User: A glutamate on an exposed loop, next to a patch of helices, marks this site on a DUF3806 domain-containing protein from Myxococcota. How does a nanobody engage it?

Target: MDAVRRQLRDHADGLVRTLARVGIELEYDHAGVAAVDRYIEANRALWSADDCDRMALAIGAFVGECMVAVYGGQWREDAERGPGVHLPAADITAFPLTKAGKHIRGDHSDSVASFFDVAGAIIAKGGIDRM

Starting nanobody: QVQLQESGGGLVQAGGSLRLSCAASGHTSSINIVGWFRQAPGKEREFVGAIRYLGGSPSYADSVKDRFTISRDNAKNTVYLEMNNLKPEDTAVYYCAASTRVYGYTSYAENYNYWGQGTQVTVSS

Here is the predicted structure of the unmutated complex.
């Protein structure tokens, strides 16, 4: 699992460097997720099919690392569905790579920013409900 | 721009073993999943198993679990399907397929962008 986390972090860091070259500064936080959401909206119509798959990996890894940093998430492997982020506080697993791919393909109900916000809301309710 | 070449098919007696190879060429850095599918005459194509390049964890159809093993040699851009304790119902054309997607279920054939031409496996009783 450590090697998979390193690969995912490397993809996320690569995105950070790429976007910095065009004046978009990313941090691993809520604002960073909002920024990549806007980046998808601005660019997805211009992306080839190969671009879409590559960006799904980079953006999904970035959003997942934000879930690690902000929500205390832990990457977990799932052979059928791919890498997910387990959120211990709510005992759920989120799939940011899948969400990024869906958002990029243009399904308006699928947004990485909304996905990230919903995960935070579930954690807050799960923590409260467990009391 | 990815090409897949299967090899290793043939005729084998029930209870025997075969190893299939799926060699990838072209833009192999875009591959994230390699899957194996099979199709017997008059039947629909079915999922056999797959391996994700990220993490390296294989998955298998229930019918082949514990008999088949998928492995990967990154240096050779090759994925292997090791088939043990073969049964007559394993007789089929075996296809390897590659996906550029990092998401979605490995068992869904529509998630695969590239397909090999297939190799025949025949298991006699």
């Amino acid at each position: 699992m450590d090697a998979v986390r390193r690969q995912l972090r490397d993809h996320a860091d690569g995105l950070v460097r790429t976007l910095a070259r065009v004046g978009i500064e990313l941090e691993y936080d809520h604002a960073g997720v909002a920024a990549v959401d806007r980046y998808i909206e601005a660019n997805r119509a211009l992306w080839s099919a190969d671009d879409c798959d590559r960006m799904a990996l980079a953006i999904g890894a970035f959003v997942g690392e934000c879930m690690v940093a902000v929500y205390g998430g832990q990457w977990r492997e799932d052979a059928e569905r791919g890498p997910g982020v387990h959120l211990p506080a709510a005992d759920i697993t989120a799939f940011p790579l899948t969400k990024a791919g869906k958002h990029i393909r243009g399904d308006h109900s699928d947004s990485v920013a909304s996905f990230f916000d919903v995960a935070g809301a579930i954690i807050a309710k799960g923590g409260i409900d467990r009391m | 721009q990815v090409q897949l070449q299967e090899s290793g098919g043939g005729l084998v007696q029930a209870g025997g073993s075969l190893r299939l190879s799926c060699a990838a060429s072209g833009h192999t850095s875009s591959i994230n999943i390699v899957g194996w599918f099979r199709q017997a005459p008059g039947k629909e194509r079915e999922f056999v198993g797959a391996i994700r390049y990220l993490g390296g964890s294989p998955s298998y159809a229930d019918s082949v679990k514990d008999r088949f093993t998928i492995s990967r040699d990154n240096a050779k851009n090759t994925v292997y399907l090791e088939m043990n304790n073969l049964k007559p119902e394993d007789t089929a054309v075996y296809y390897c397929a590659a996906s550029t997607r990092v998401y979605g279920y490995t068992s869904y054939a529509e998630n695969y962008n590239y397909w090999g031409q297939g190799t025949q496996v025949t298991v006699s009783s």

Reply: That glutamate, target E80, forms backbone hydrogen bonds with the nanobody's R52 in CDR2 and T106 in CDR3. Numbering is sequential along each chain, not by an antibody scheme. All structures and effects here come from computer prediction, not measurement. Each step mutates the template, the best design so far, and is compared with it.

User: What does G55L/Y105F/T106I do?

Reply: It ranks about the same, so the template stays. In CDR2, L55 rests against target V4, E77, G82 and P83, where glycine offered little. In CDR3, F105 keeps tyrosine's contacts and I106 adds contact with target E80. Binder R52 loses its hydrogen bond to target A79, however, and such losses may offset the gains.

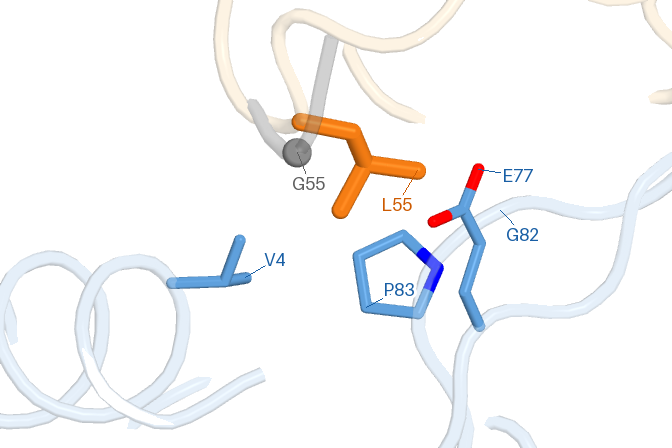
G55L near target V4, E77, G82 and P83, with the old side chain gray, the new one orange and target residues blue. Only one of the repeated predictions is pictured each time, with dashes for its possible hydrogen bonds; the description keeps to bonds found in a majority of the models.

User: And G55L/V102P/Y105F?

Reply: This ranks better and becomes the template. L55 fills the same spot, while F105 touches only target R81. In CDR3, P102 meets target D53, A56 and L57, where valine met L57 and L97. Proline may suit this helical surface and stiffen the loop, though it is not tested alone.

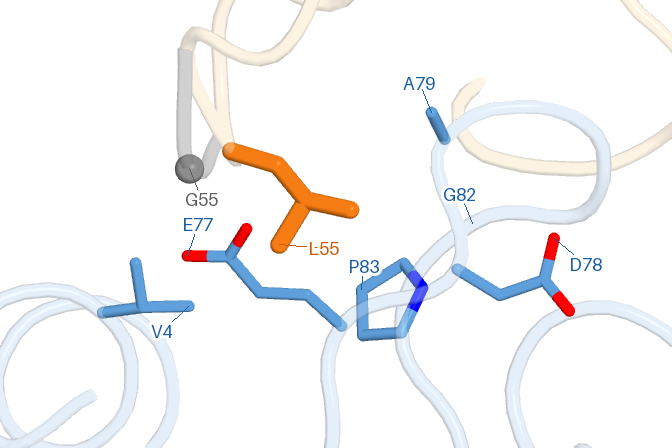
G55L beside target V4, E77, G82 and P83.

User: What about R52H/T106Y?

Reply: It is far less likely to bind, by the model, which finds no reliable pose. Histidine probably cannot match arginine's reach to the backbone of target A79 and E80, and tyrosine may crowd that loop.

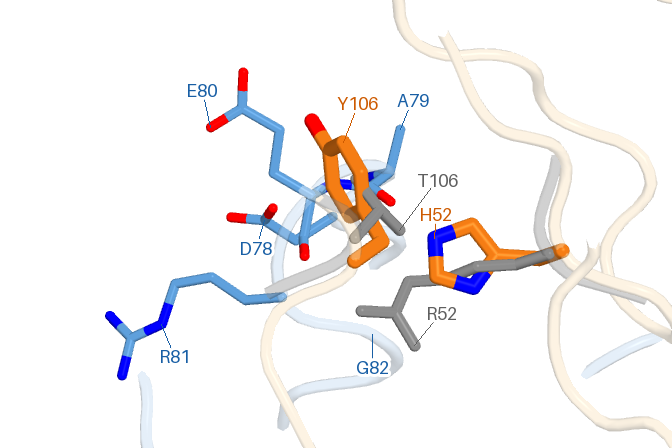
R52H/T106Y laid onto the earlier pose, near target A79, E80 and R81.

User: How does L54I/N113E fare?

Reply: It underperforms in silico. In CDR2, leucine touches target Q7, L8 and P83, whereas isoleucine touches Q7 and L57. Branching nearer the backbone may fit this hollow less well. Binder position 113 makes no lasting contact either way.

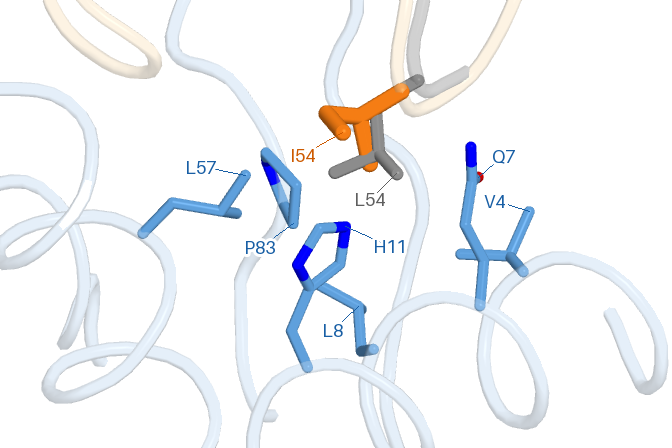
L54I among target Q7, L8, L57 and P83.

User: And S57E/T106S?

Reply: The pair is expected to hurt. Binder S57 hydrogen-bonds to target E77, and glutamate replaces that bond with a nearby like charge, a plausible cause. S106 keeps the backbone bond to target E80.

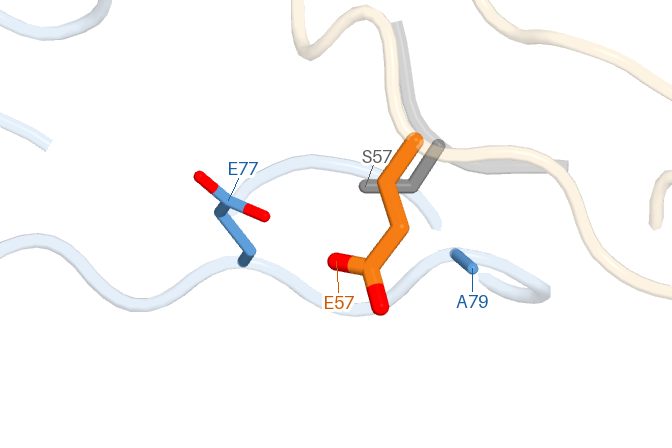
S57E near target E77 and A79.

User: What happens with S57D/Y103K?

Reply: It ranks far worse, with no dependable pose. Aspartate would also put negative charge by target E77. In CDR3, Y103 lies against target A56, L97, T98 and G101 and hydrogen-bonds to R105. Lysine would give up that broad ring and bring positive charge toward the arginine.

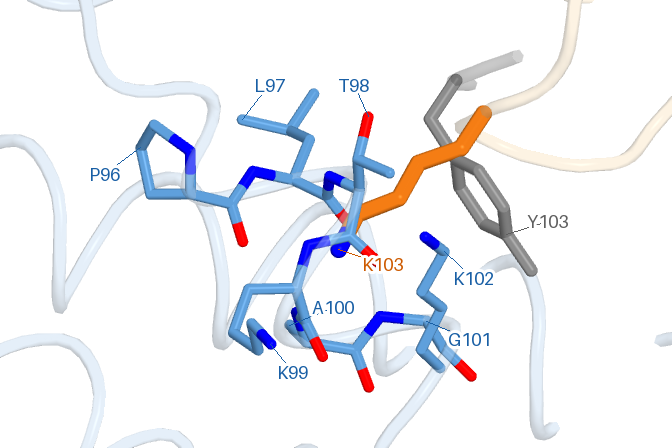
Y103K laid onto the earlier pose, near target L97, T98 and G101.

User: What about L55H/P102V?

Reply: This is expected to reduce affinity sharply. H55 loses leucine's contacts with target V4, G82 and P83, and V102 keeps only target L57. Binder S57 also loses its bond to target E77. A new salt bridge from binder R101 to target D53 apparently cannot compensate.

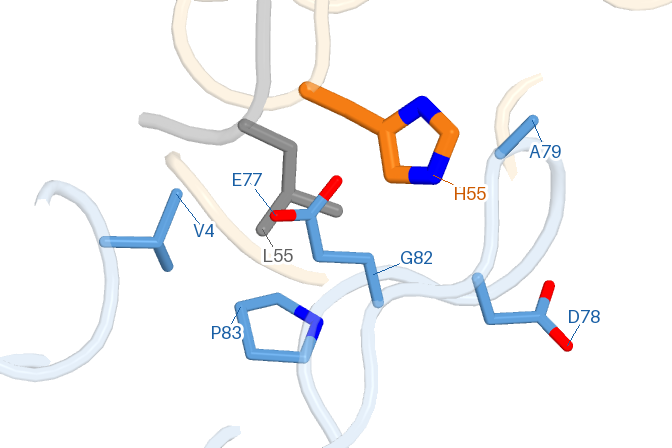
L55H near target V4, E77, A79 and P83.

User: And G56N/T106I?

Reply: It outperforms the template in silico and replaces it. I106 keeps the backbone bond to target E80 and adds side-chain contact, while binder S107 gains a backbone bond to that glutamate. N56 makes no steady contact. Closer wrapping of E80 may explain the gain, although T106I also appears in the neutral first step.

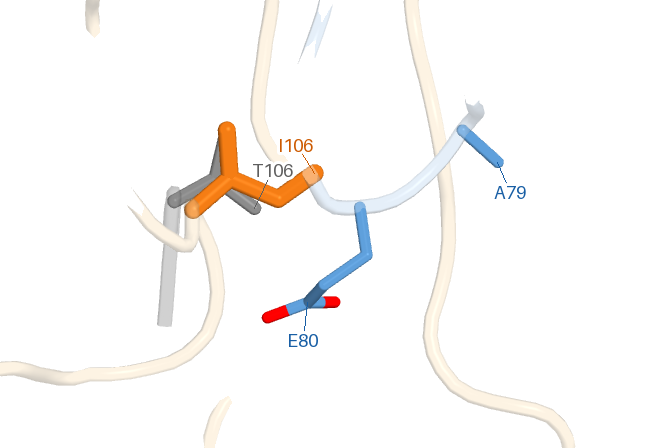
T106I beside target A79 and E80.

User: What does L55F/P102M do?

Reply: It ranks far worse, and the model cannot place it reliably. Phenylalanine may be too bulky for leucine's spot among target V4, E77 and P83. Methionine swaps the compact ring against target D53, A56 and L57 for a long, flexible chain.

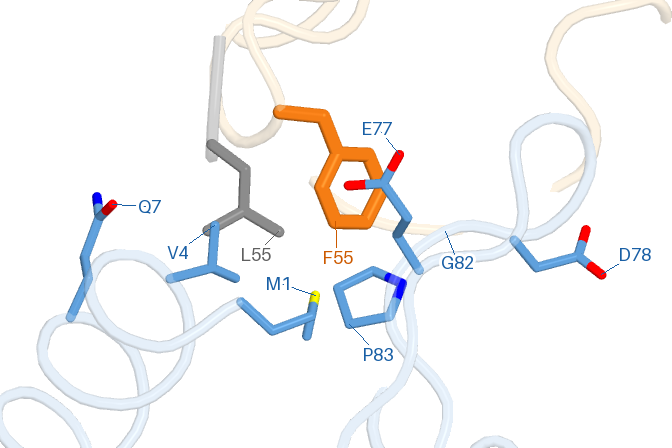
L55F near target V4, E77 and P83.

User: How about S57N/T100I?

Reply: By the model, binding is much less likely, and no trustworthy pose emerges. Both mutations remove a hydroxyl bonded to a target acid: S57 to E77, and CDR3's T100 to D53. Isoleucine's side chain cannot hydrogen-bond, and asparagine may reach too far.

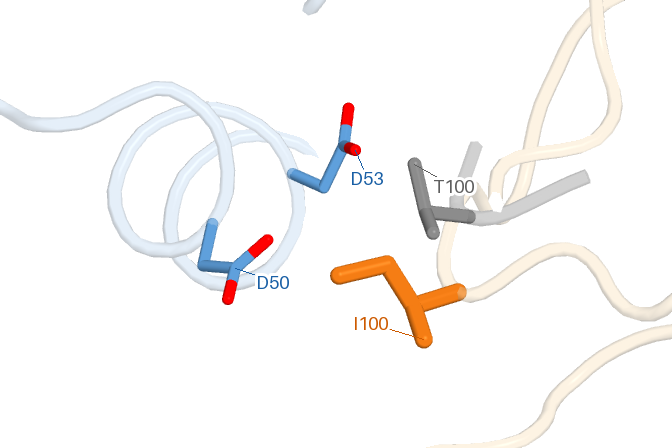
T100I near target D50 and D53.

User: And L55I/S59T/S107T?

Reply: These are expected to hurt badly. I55 loses target P83, position 59 loses its hydrogen bond to the backbone of target A79, and position 107 loses both its bonds to target E80. All three new residues branch near the backbone, which may be awkward here.

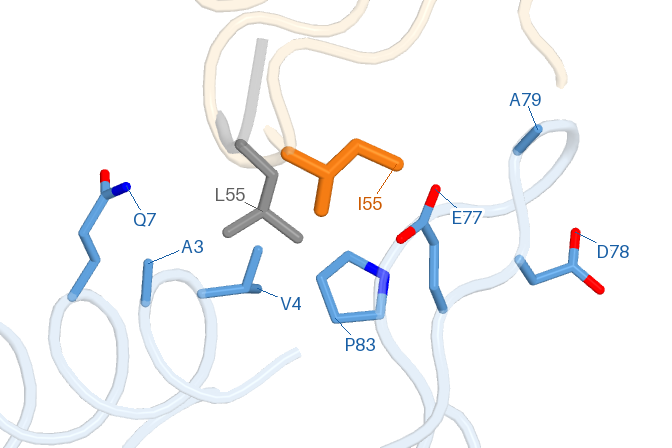
L55I near target V4, E77 and P83.

User: What about S59L/S107K?

Reply: The ranking is essentially unchanged, and the template stays. The serines' hydrogen bonds give way to L59 lying against target A79 and E80, and K107 against E80. Binder R52 also regains its bond to target A79. Other contacts can apparently stand in for these serines.

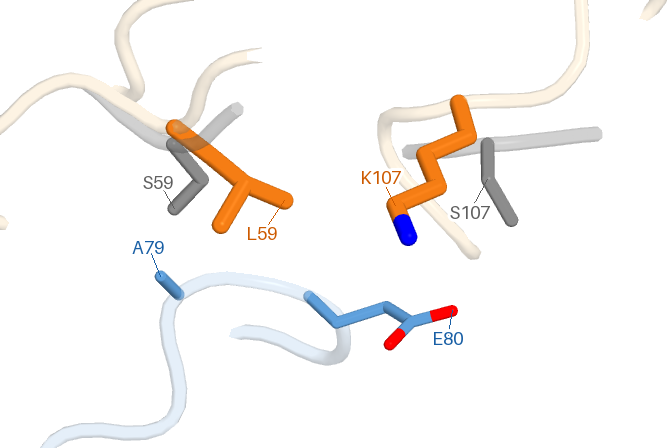
S59L/S107K beside target A79 and E80.

User: How does L54H/S59V/I106F do?

Reply: It underperforms severely in silico, without a credible pose. Histidine brings polarity toward target L8 and P83, valine drops the hydroxyl near target A79, and phenylalanine adds bulk by target E80. Any of them could be responsible.

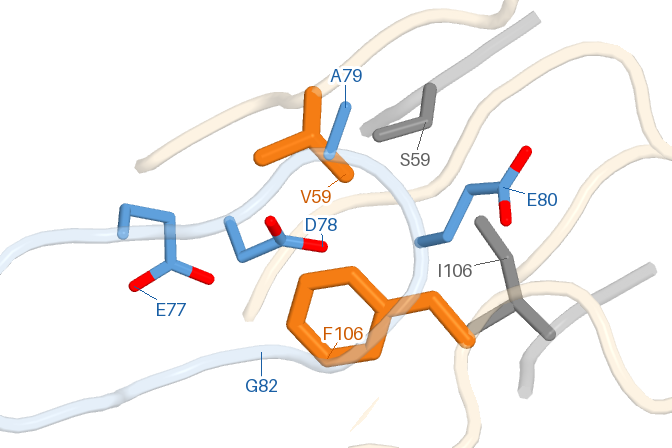
I106F and S59V near target E77, A79 and E80.

User: And L55G/S107D?

Reply: This is expected to reduce affinity. G55 gains a backbone bond to target Q7 but gives up leucine's contacts with V4, E77 and P83. D107 loses the bonds to target E80, possibly through charge repulsion, and binder I106 loses its side-chain contact there.

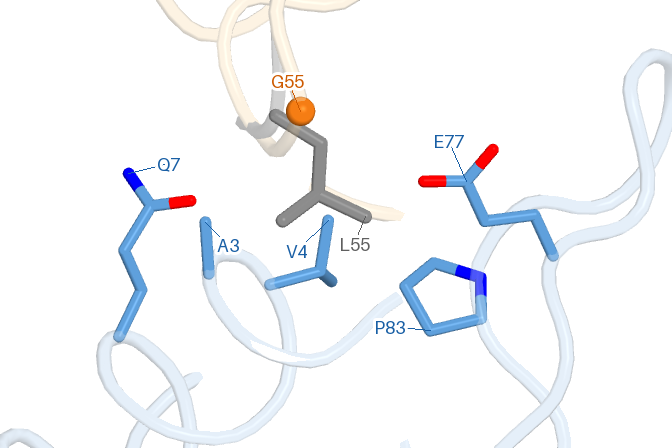
L55G near target V4, Q7, E77 and P83.

User: What about R52M/L54F/Y103D?

Reply: It ranks far worse, and its placement is unreliable. Methionine cannot make arginine's side-chain hydrogen bonds to the backbone of target E80 and R81. Phenylalanine may overfill the hollow by target L8, and aspartate removes the ring against target L97 and T98.

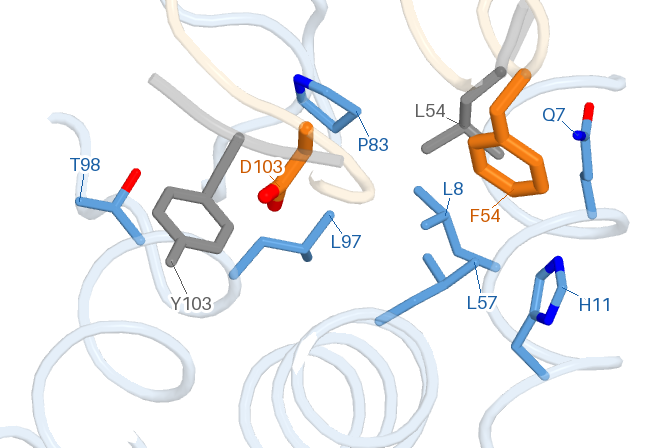
L54F and Y103D laid onto the earlier pose, near target L8, P83, L97 and T98.

User: And R52N/R101Y/F105K?

Reply: The model rates it far less likely to bind and settles on no pose. Y101 would remove a like charge near target R105. However, N52 shortens the reach to the target's E80 loop, and K105 trades a ring for a positive charge beside target R81.

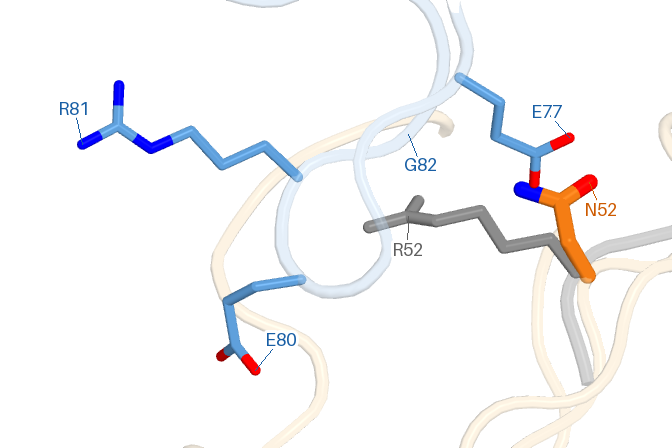
R52N laid onto the earlier pose, near target E80, R81 and G82.

User: What does G104P/F105Y do?

Reply: It is expected to hurt greatly, with no convincing pose. Tyrosine at 105 is accommodated in the starting design, so suspicion falls on proline. Binder G104 only grazes target E80, R81 and T98, but its flexibility may let CDR3 turn there.

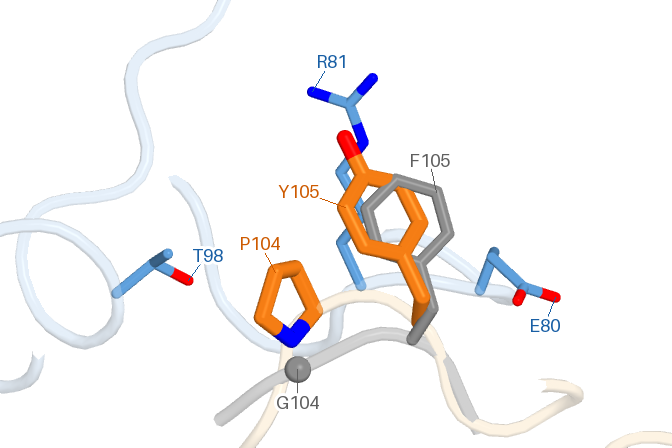
G104P/F105Y laid onto the earlier pose, near target E80, R81 and T98.

User: How about P58T/Y108R?

Reply: It ranks far better and becomes the template. Neither original residue has a steady target contact. T58 in CDR2 still has none, and R108 in CDR3 only brushes target E80, while binder L54 shifts from target Q7 to L57. The contacts do not explain so large a gain; altered loop shape or attraction to the acidic site might contribute.

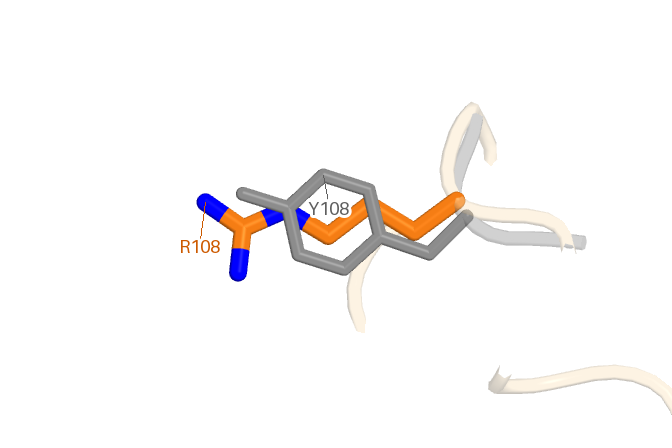
Y108R, with no target residue close enough to be drawn.

User: Which design is best overall, and what does this target want?

Reply: The best carries G55L/G56N/P58T/V102P/Y105F/T106I/Y108R. It ranks far better than the start, with a confidently predicted interface.

Final nanobody: QVQLQESGGGLVQAGGSLRLSCAASGHTSSINIVGWFRQAPGKEREFVGAIRYLLNSTSYADSVKDRFTISRDNAKNTVYLEMNNLKPEDTAVYYCAASTRPYGFISRAENYNYWGQGTQVTVSS

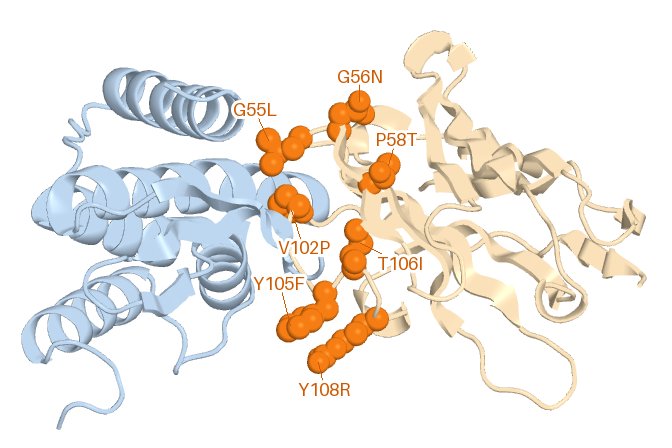
The whole final complex, with the target pale blue, the nanobody pale orange and side chains that differ from the start as orange spheres.

The predictions favor a binder that surrounds target E80, using R52's long reach, I106's backbone bond and side chain, and F105's ring, which also meets target R81. Binder S107 adds hydrogen bonds there, though lysine is tolerated alongside L59.

Against the target's helices and P83, they favor leucines at binder 54 and 55, a compact P102 and an aromatic Y103. Small hydroxyl side chains at binder 57 and 100 suit target E77 and D53. T58 and R108 are favored as a pair, for unclear reasons.

The predictions argue against acids facing target E77 or E80, rings at binder 54, 55 or 106, replacing R52 or Y103, and proline at 104. Since mutations always arrive in groups, each of these preferences is an inference.